# Mutations in a minibinder against a Comamonadaceae SCO family protein

The target, an SCO family protein from Comamonadaceae: MIRACAAAPVLLACSPETPAFKSTDVTGASFAKDLRLKDHHGNLRTMKDFKGKIVVVFFGYTQCPDVCPTSMSTMAEVKRLLGTQGDLLQVLFITVDPERDTQPLLKAYIASFDPGFVALRPELDELKGVADNFKIYFKKVPGSTPTSYTMDHSAGKYIFDTEGRARLFSPYGTDAATIAADIKTLLSGT

The starting minibinder, of 65 residues: QDEERRYRFISIVDLVFIEVFPPGLRPSDEEIYEKFEEMLEKYEIDPEDREELREILEDQMEQFR

Predicted complex (target, then binder):
């Protein structure tokens, strides 16, 4: 067989393949399809509202001591790393603790990180269905009083392309540079 | 530290479910446990921690049932 490079094997595979994404590719998933929740202003939001943007969705609650502020700060840094493309990023924070996370609390919480971030608040009876749709875990962990509980929860990030399709899952702890690189790849049409 | 460790374990279990959910299909329990064992090896989970991760896995399996 005659190789395309006369001195090397013929395949384009003579070059190392670069993975398309560092995050897990969930393209075509049967989950994370429906988003229909009220935001921190009480307005009903769906994925159609964010068409044309890369949407990053993750779950938490405002009384989370470290994991949720870290995720929010990571996403603020991702937005900064995207430069002028940062306007194409929409971050959605969905509370798993609607009993304590009122709309005013969520509004104040989100505003402390970025004015363009949006919080979504399921009603208590919607929470199980939202969690099942996004395949996220949550569990109330009792404290010493009825109101001193914490929440164990999935803290990974779902990343949607500009057409509202779930594409990537980025586990908690993925650094901002990695997430930004994956978003740039999505924006380039991959 | 304890929170960070706990969320590292939750994150590993999340990847189990993310990787076994093929489009349109609910994985069998066997498929979930097989992926779980892969993840324990991949992330070099200490034997003393494996029961804690299994408890998290089984809580999630029950929730998603």
């Amino acid at each position: 067989m005659i190789r395309a490079c006369a001195a090397a094997p013929v395949l384009l595979a003579c070059s190392p393949e670069t993975p398309a994404f560092k995050s897990t590719d969930v393209t075509g998933a049967s989950f994370a399809k429906d988003l229909r929740l009220k935001d921190h202003h009480g307005n009903l939001r769906t994925m159609k509202d964010f068409k044309g943007k890369i949407v990053v969705v993750f779950f938490g609650y405002t009384q989370c001591p470290d994991v949720c502020p870290t995720s929010m700060s990571t996403m603020a840094e991702v937005k900064r790393l995207l430069g002028t493309q940062g306007d194409l990023l929409q971050v959605l924070f969905i509370t798993v603790d609607p009993e304590r996370d009122t709309q005013p609390l969520l509004k104040a919480y989100i505003a402390s990180f970025d004015p363009g971030f949006v919080a979504l608040r399921p009603e208590l009876d919607e929470l199980k269905g939202v969690a099942d749709n996004f395949k996220i875990y949550f569990k109330k962990v009792p404290g010493s009083t009825p109101t001193s509980y914490t929440m164990d929860h999935s803290a990974g990030k779902y990343i949607f392309d500009t057409e509202g399709r779930a594409r990537l899952f980025s586990p908690y702890g993925t650094d901002a540079a990695t997430i930004a690189a994956d978003i740039k790849t999505l924006l380039s049409g991959t | 530290q304890d929170e960070e460790r706990r969320y590292r374990f939750i994150s590993i279990v999340d990847l189990v479910f993310i990787e076994v959910f093929p489009p349109g299909l609910r994985p069998s329990d066997e498929e979930i446990y097989e992926k779980f064992e892969e993840m324990l090896e991949k992330y070099e989970i200490d034997p003393e921690d494996r029961e804690e991760l299994r408890e998290i896995l089984e809580d999630q399996m029950e929730q998603f049932r």

Binder helix 1 runs from target Pro65, Asp66 and Val67, across the target's Asp152 to Ala155 segment, to an aromatic patch formed by its Phe31, Tyr158 and Phe169. Binder helix 3 meets target residues Lys135 to Lys139. All structures and binding outcomes here are computed predictions, not measurements. Each step mutates the parent sequence, meaning the best design so far, and is compared with it.

## Tyr7→Phe and Phe21→Asn

Together, Tyr7→Phe and Phe21→Asn are expected to enhance affinity, and both are kept. In helix 1, Phe7 still lies against target Val67, His153 and Ala155, but loses tyrosine's hydrogen bonds to target Met151 and His153. The smaller Asn21 retains target Phe31 and releases Lys135. Those hydrogen bonds appear dispensable, although neither mutation can be credited alone.

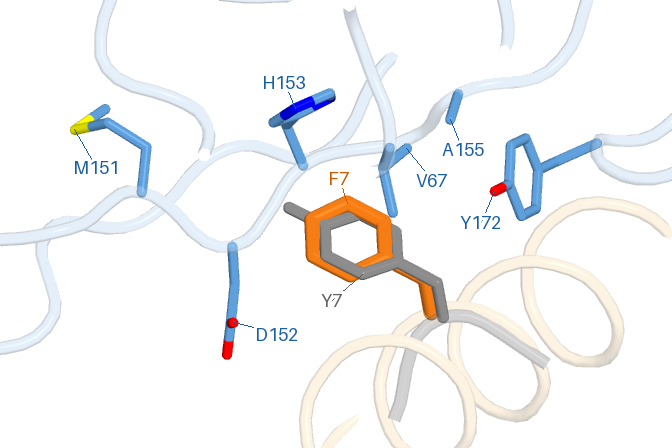
Tyr7→Phe, with the old side chain gray, the new one orange and target residues, including Val67, His153 and Ala155, blue. In every panel, a dashed line is a polar contact in that particular model; the text counts only contacts that most of the models share.

## Leu15→Tyr and Asp59→Glu

The variant with Leu15→Tyr and Asp59→Glu is expected to be a much weaker binder and is discarded. Tyr15 stays on target Phe169, reaches Pro171 and hydrogen-bonds to Thr24. In helix 3, Glu59 preserves the hydrogen bond to target Tyr137 and the salt bridge to Lys139. The contacts do not explain so large a loss.

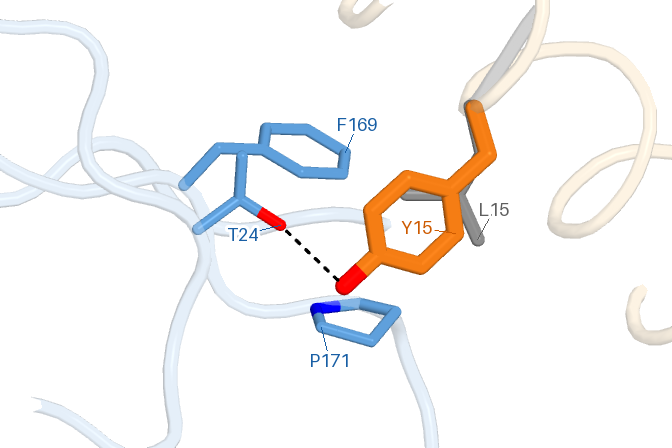
Leu15→Tyr beside target Thr24, Phe169 and Pro171.

## Asn21→Trp

Asn21→Trp is expected to leave affinity about the same, so the parent sequence stands. The indole keeps target Phe31 and adds Lys135, while binder Pro23 loses target Gly28. A large aromatic side chain seems to offer no net benefit here.

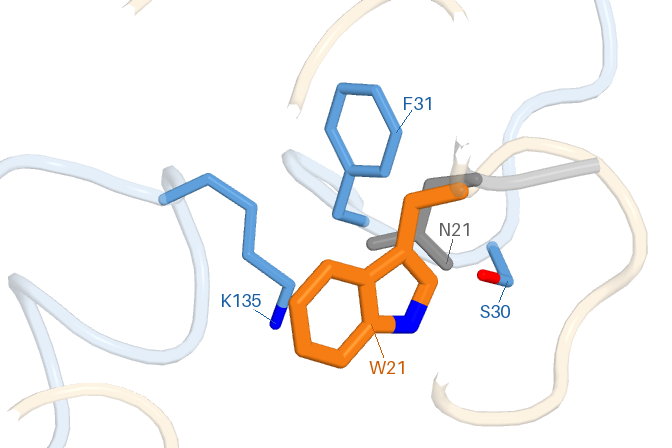
Asn21→Trp near target Ser30, Phe31 and Lys135.

## Ile18→Tyr

Ile18→Tyr is expected to reduce affinity sharply and is not kept. Ile18 sits against target Thr24, Phe31, Tyr158 and Phe169. Tyrosine trades the threonine for target Lys135, and hydrogen-bonds to Tyr158 and the backbone of Phe134 and Lys135. These bonds probably cannot repay the cost of fitting a larger, more polar group into the aromatic patch.

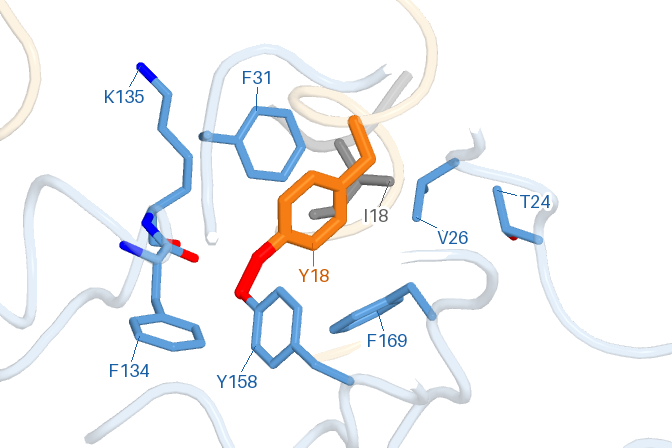
Ile18→Tyr among target Phe31, Lys135, Tyr158 and Phe169.

## Pro22→Met

With Pro22→Met, the design is expected to be a stronger binder and becomes the parent sequence. Proline, at the end of helix 1, only grazes target Ser30, whereas methionine settles against Val26, Ala29 and Phe31. Its flexible, nonpolar chain plausibly helps by covering this hydrophobic surface. Binder Phe7, Asp14 and Asn21 also gain contact with target Tyr172, Phe169 and Lys135, respectively.

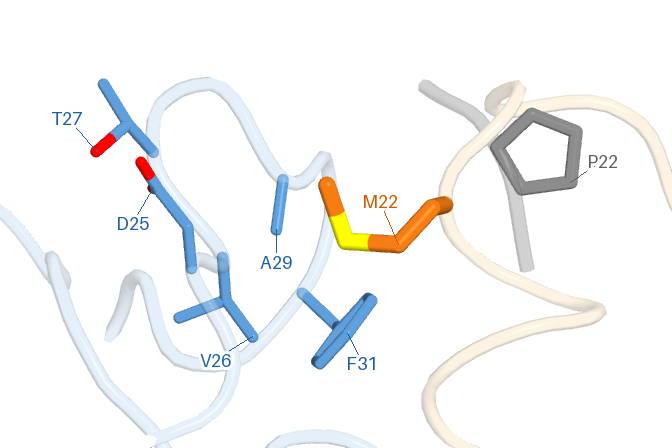
Pro22→Met with target Val26, Ala29 and Phe31.

## Ile45→Val and Gln60→Met

This step pairs Ile45→Val with Gln60→Met and is expected to enhance affinity, so both are carried forward. Binder loop position 45 has no persistent target contact before or after. Met60 rests on target Tyr137 as glutamine does, and binder Ile10 now reaches target Tyr137 and His153. A nonpolar neighbor may suit the tyrosine ring better, but the two mutations are not tested separately.

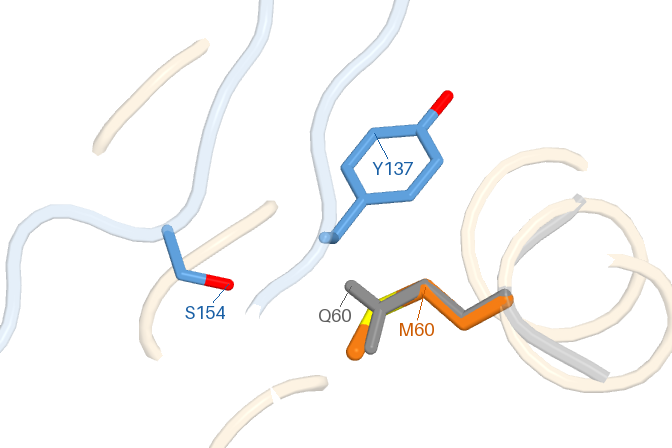
Gln60→Met with target Tyr137 and Ser154.

## Asn21→Val

Asn21→Val is expected to give a weaker binder, and asparagine stays. Both side chains touch target Phe31 and Lys135, so the local contacts offer no explanation. Binder Ile10 does lose target Tyr137, which may reflect a small shift of the helix.

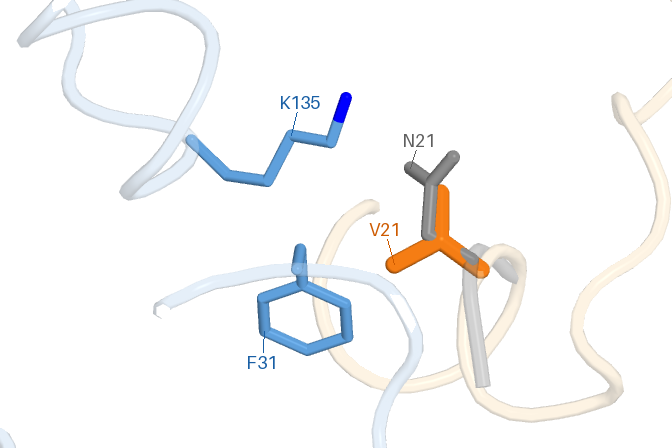
Asn21→Val beside target Phe31 and Lys135.

## Glu3→Trp and Ser11→Val

Combining Glu3→Trp with Ser11→Val is expected to reduce affinity, and neither is retained. Despite the nearby negative charge of target Asp66, binder Glu3 hydrogen-bonds to the target backbone at Asp66 and Val67. Tryptophan loses these bonds and its contact with that valine. Val11 touches target Tyr172 but lacks serine's hydrogen bond to its backbone, and binder Glu4 loses that tyrosine altogether. Lost polar anchoring is a likely cause.

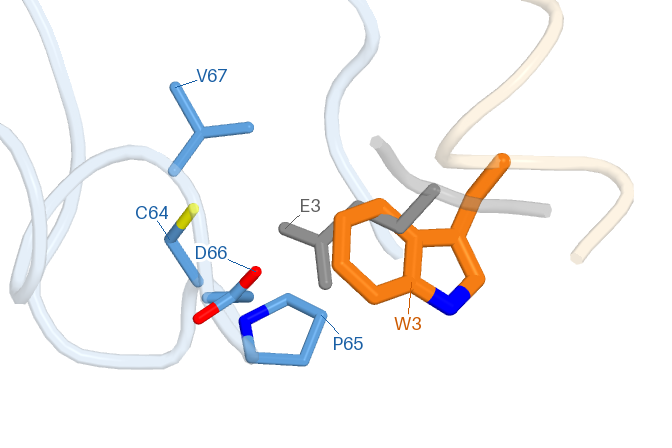
Glu3→Trp at target Pro65, Asp66 and Val67.

## Asp14→Gln and Asn21→Ile

Asp14→Gln with Asn21→Ile is expected to reduce affinity greatly, leaving the parent sequence in place. Midway along helix 1, Gln14 exchanges aspartate's hydrogen bond to target Ser154 for bonds to Tyr158 and the Gly156 backbone. Ile21 keeps asparagine's partners, while binder Ile10 loses target Tyr137 and His153. Either mutation may contribute, since the similarly branched valine is already unfavorable at position 21.

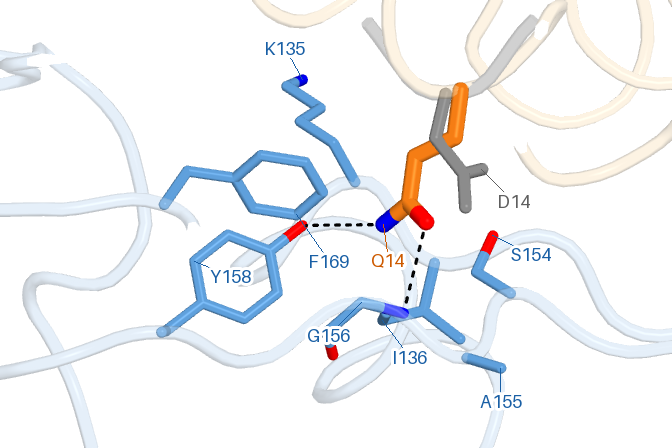
Asp14→Gln near target Ser154, Gly156 and Tyr158.

## Arg6→Asn and Gln63→Phe

Little change in affinity is expected from Arg6→Asn and Gln63→Phe, which are not adopted. Asn6 replaces the salt bridge to target Asp152 with a hydrogen bond. Near the end of helix 3, Phe63 gives up hydrogen bonds to the target backbone at Ile136 and Phe138, but meets target Lys128 and Ala131 and bonds to the lysine through its own backbone. Gains and losses may cancel.

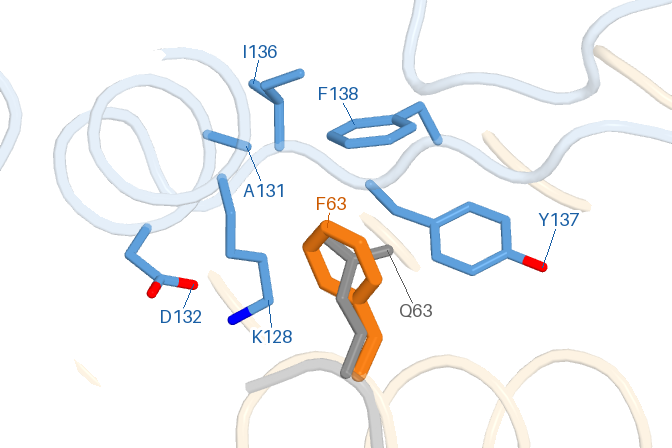
Gln63→Phe with target Lys128, Ala131, Tyr137 and Phe138.

## Glu3→Met and Gln63→Ile

The design carrying Glu3→Met and Gln63→Ile is expected to be a weaker binder and is set aside. Met3 retains only target Pro65, and binder Ile63 only target Tyr137. Neither nonpolar side chain reproduces the hydrogen bonds to the target backbone, and no new contacts compensate, which probably accounts for the decline.

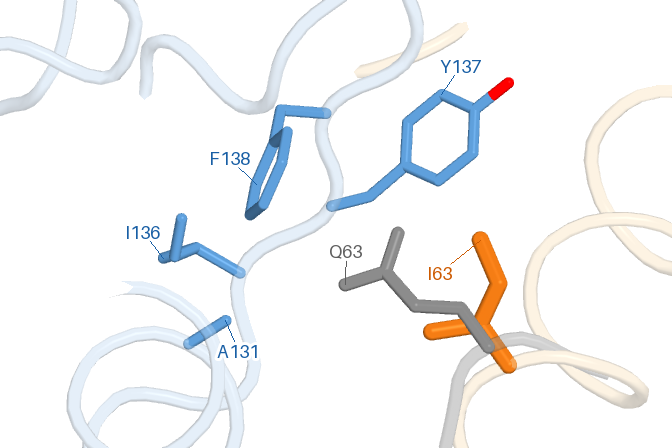
Gln63→Ile beside target Ile136, Tyr137 and Phe138.

## Glu4→Gln and Ile18→Val

After Glu4→Gln and Ile18→Val, expected affinity is about the same, and the parent sequence is retained. Gln4 removes a like charge near target Asp66 and hydrogen-bonds to it, while still holding Tyr172. The shorter Val18 keeps target Phe169 but loses Phe31 and Tyr158. Relief of repulsion may offset the poorer packing.

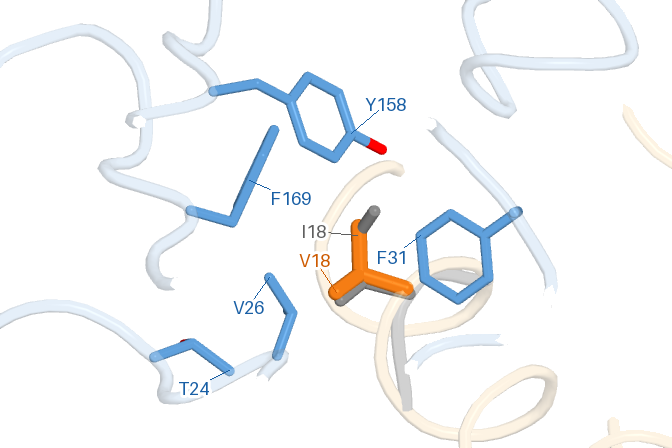
Ile18→Val among target Phe31, Tyr158 and Phe169.

## Arg6→Phe and Ile18→Val

Arg6→Phe together with Ile18→Val is expected to make a far weaker binder, and the pair is dropped. The binder docks differently: Phe6 lacks the salt bridge to target Asp152 and merely brushes Thr24 and Val26, while binder Val18 leaves the aromatic patch for target Ala155 and Tyr172. Because the previous step tolerates Val18, suspicion falls on Phe6, though it is not tested alone.

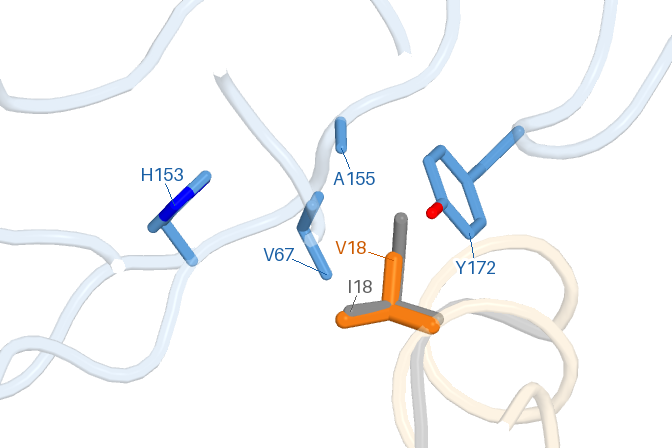
Ile18→Val near target Ala155 and Tyr172, with the old binder laid onto the new pose.

## Met22→Tyr

Met22→Tyr is expected to reduce affinity, so methionine remains. Tyrosine keeps target Val26 and Ala29 and hydrogen-bonds to the Thr27 backbone, but loses Phe31. Binder Asp14 also parts from target Phe169. Reaching the aromatic patch seems to matter more than the added bond.

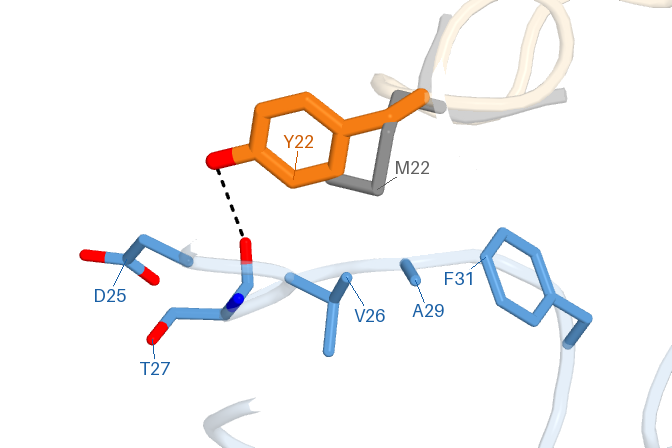
Met22→Tyr with target Val26, Thr27, Ala29 and Phe31.

## Ile10→Ser and Asp59→Gln

A much weaker binder is expected from Ile10→Ser and Asp59→Gln, and neither is kept. Ile10 spans target Tyr137, Asp152 and His153, whereas the small serine scarcely reaches the histidine. Neutral Gln59 still hydrogen-bonds to target Tyr137 but forfeits the salt bridge to Lys139. Binder Glu3 also loses target Asp66. Both lost packing and lost charge pairing could contribute.

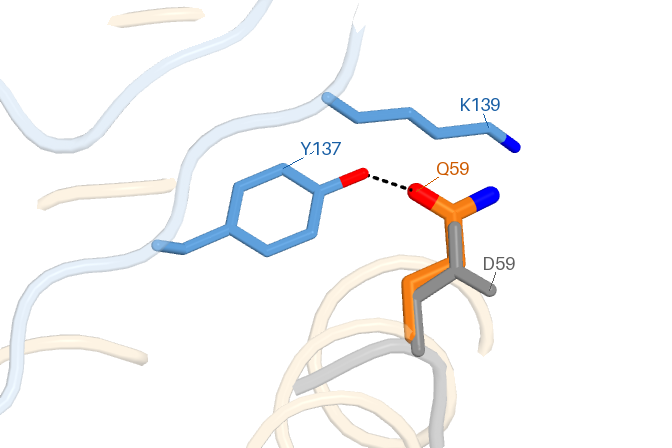
Asp59→Gln beside target Tyr137 and Lys139.

## Asp14→His and Met60→Trp

Asp14→His and Met60→Trp are expected to reduce affinity substantially and are not adopted. His14 swaps the hydrogen bond to target Ser154 for bonds to Tyr158 and the Lys135 backbone. Trp60 gains target Ile136 as binder Phe64 loses it, and binder Ile10 leaves target Tyr137. The bulkier rings may displace their neighbors.

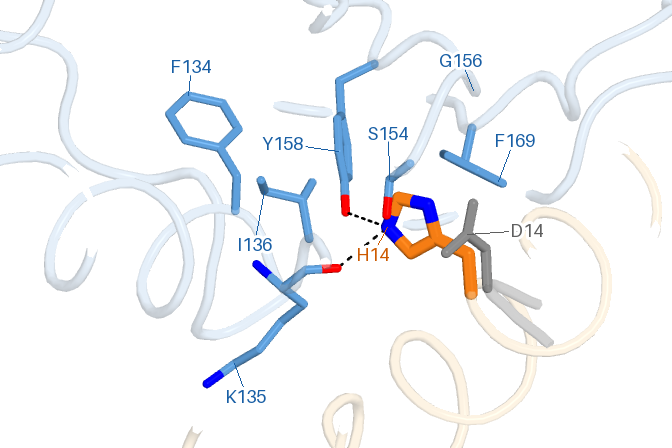
Asp14→His near target Lys135, Ser154 and Tyr158.

## The resulting design

The best design carries Tyr7→Phe, Phe21→Asn, Pro22→Met, Ile45→Val and Gln60→Met. It is expected to be a far stronger binder than the starting design, and its interface is predicted with confidence.

Its sequence: QDEERRFRFISIVDLVFIEVNMPGLRPSDEEIYEKFEEMLEKYEVDPEDREELREILEDMMEQFR

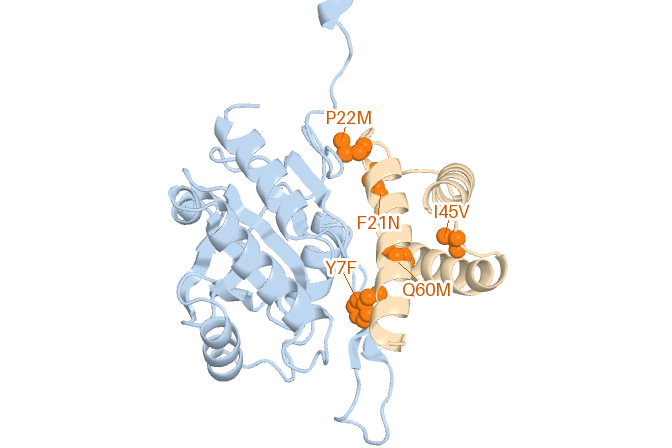
The final complex, with the target pale blue, the binder pale orange and the mutated side chains as orange spheres.

## What the target wants from a binder

The predictions favor nonpolar side chains along helix 1: Phe7 and Ile10 around target His153, Leu15 and Ile18 at the aromatic patch, and Met22 against target Val26, Ala29 and Phe31. On helix 3, they favor Met60 against target Tyr137. The evidence is most direct for binder positions 18 and 22, which are mutated singly.

They also favor particular polar contacts, though these are inferred from paired mutations: Glu3 and Ser11 with the target backbone, Asp14 with target Ser154, and salt bridges from Arg6 and Asp59 to target Asp152 and Lys139. Binder Gln63 likewise holds the target backbone, although Asn6 and Phe63 together serve about equally well.

The predictions disfavor tyrosine at binder positions 18 and 22, valine at 21, and probably larger residues at 14 or a small polar one at 10. Additional hydrogen bonds are a poor guide here, since several variants gain them and still lose predicted affinity.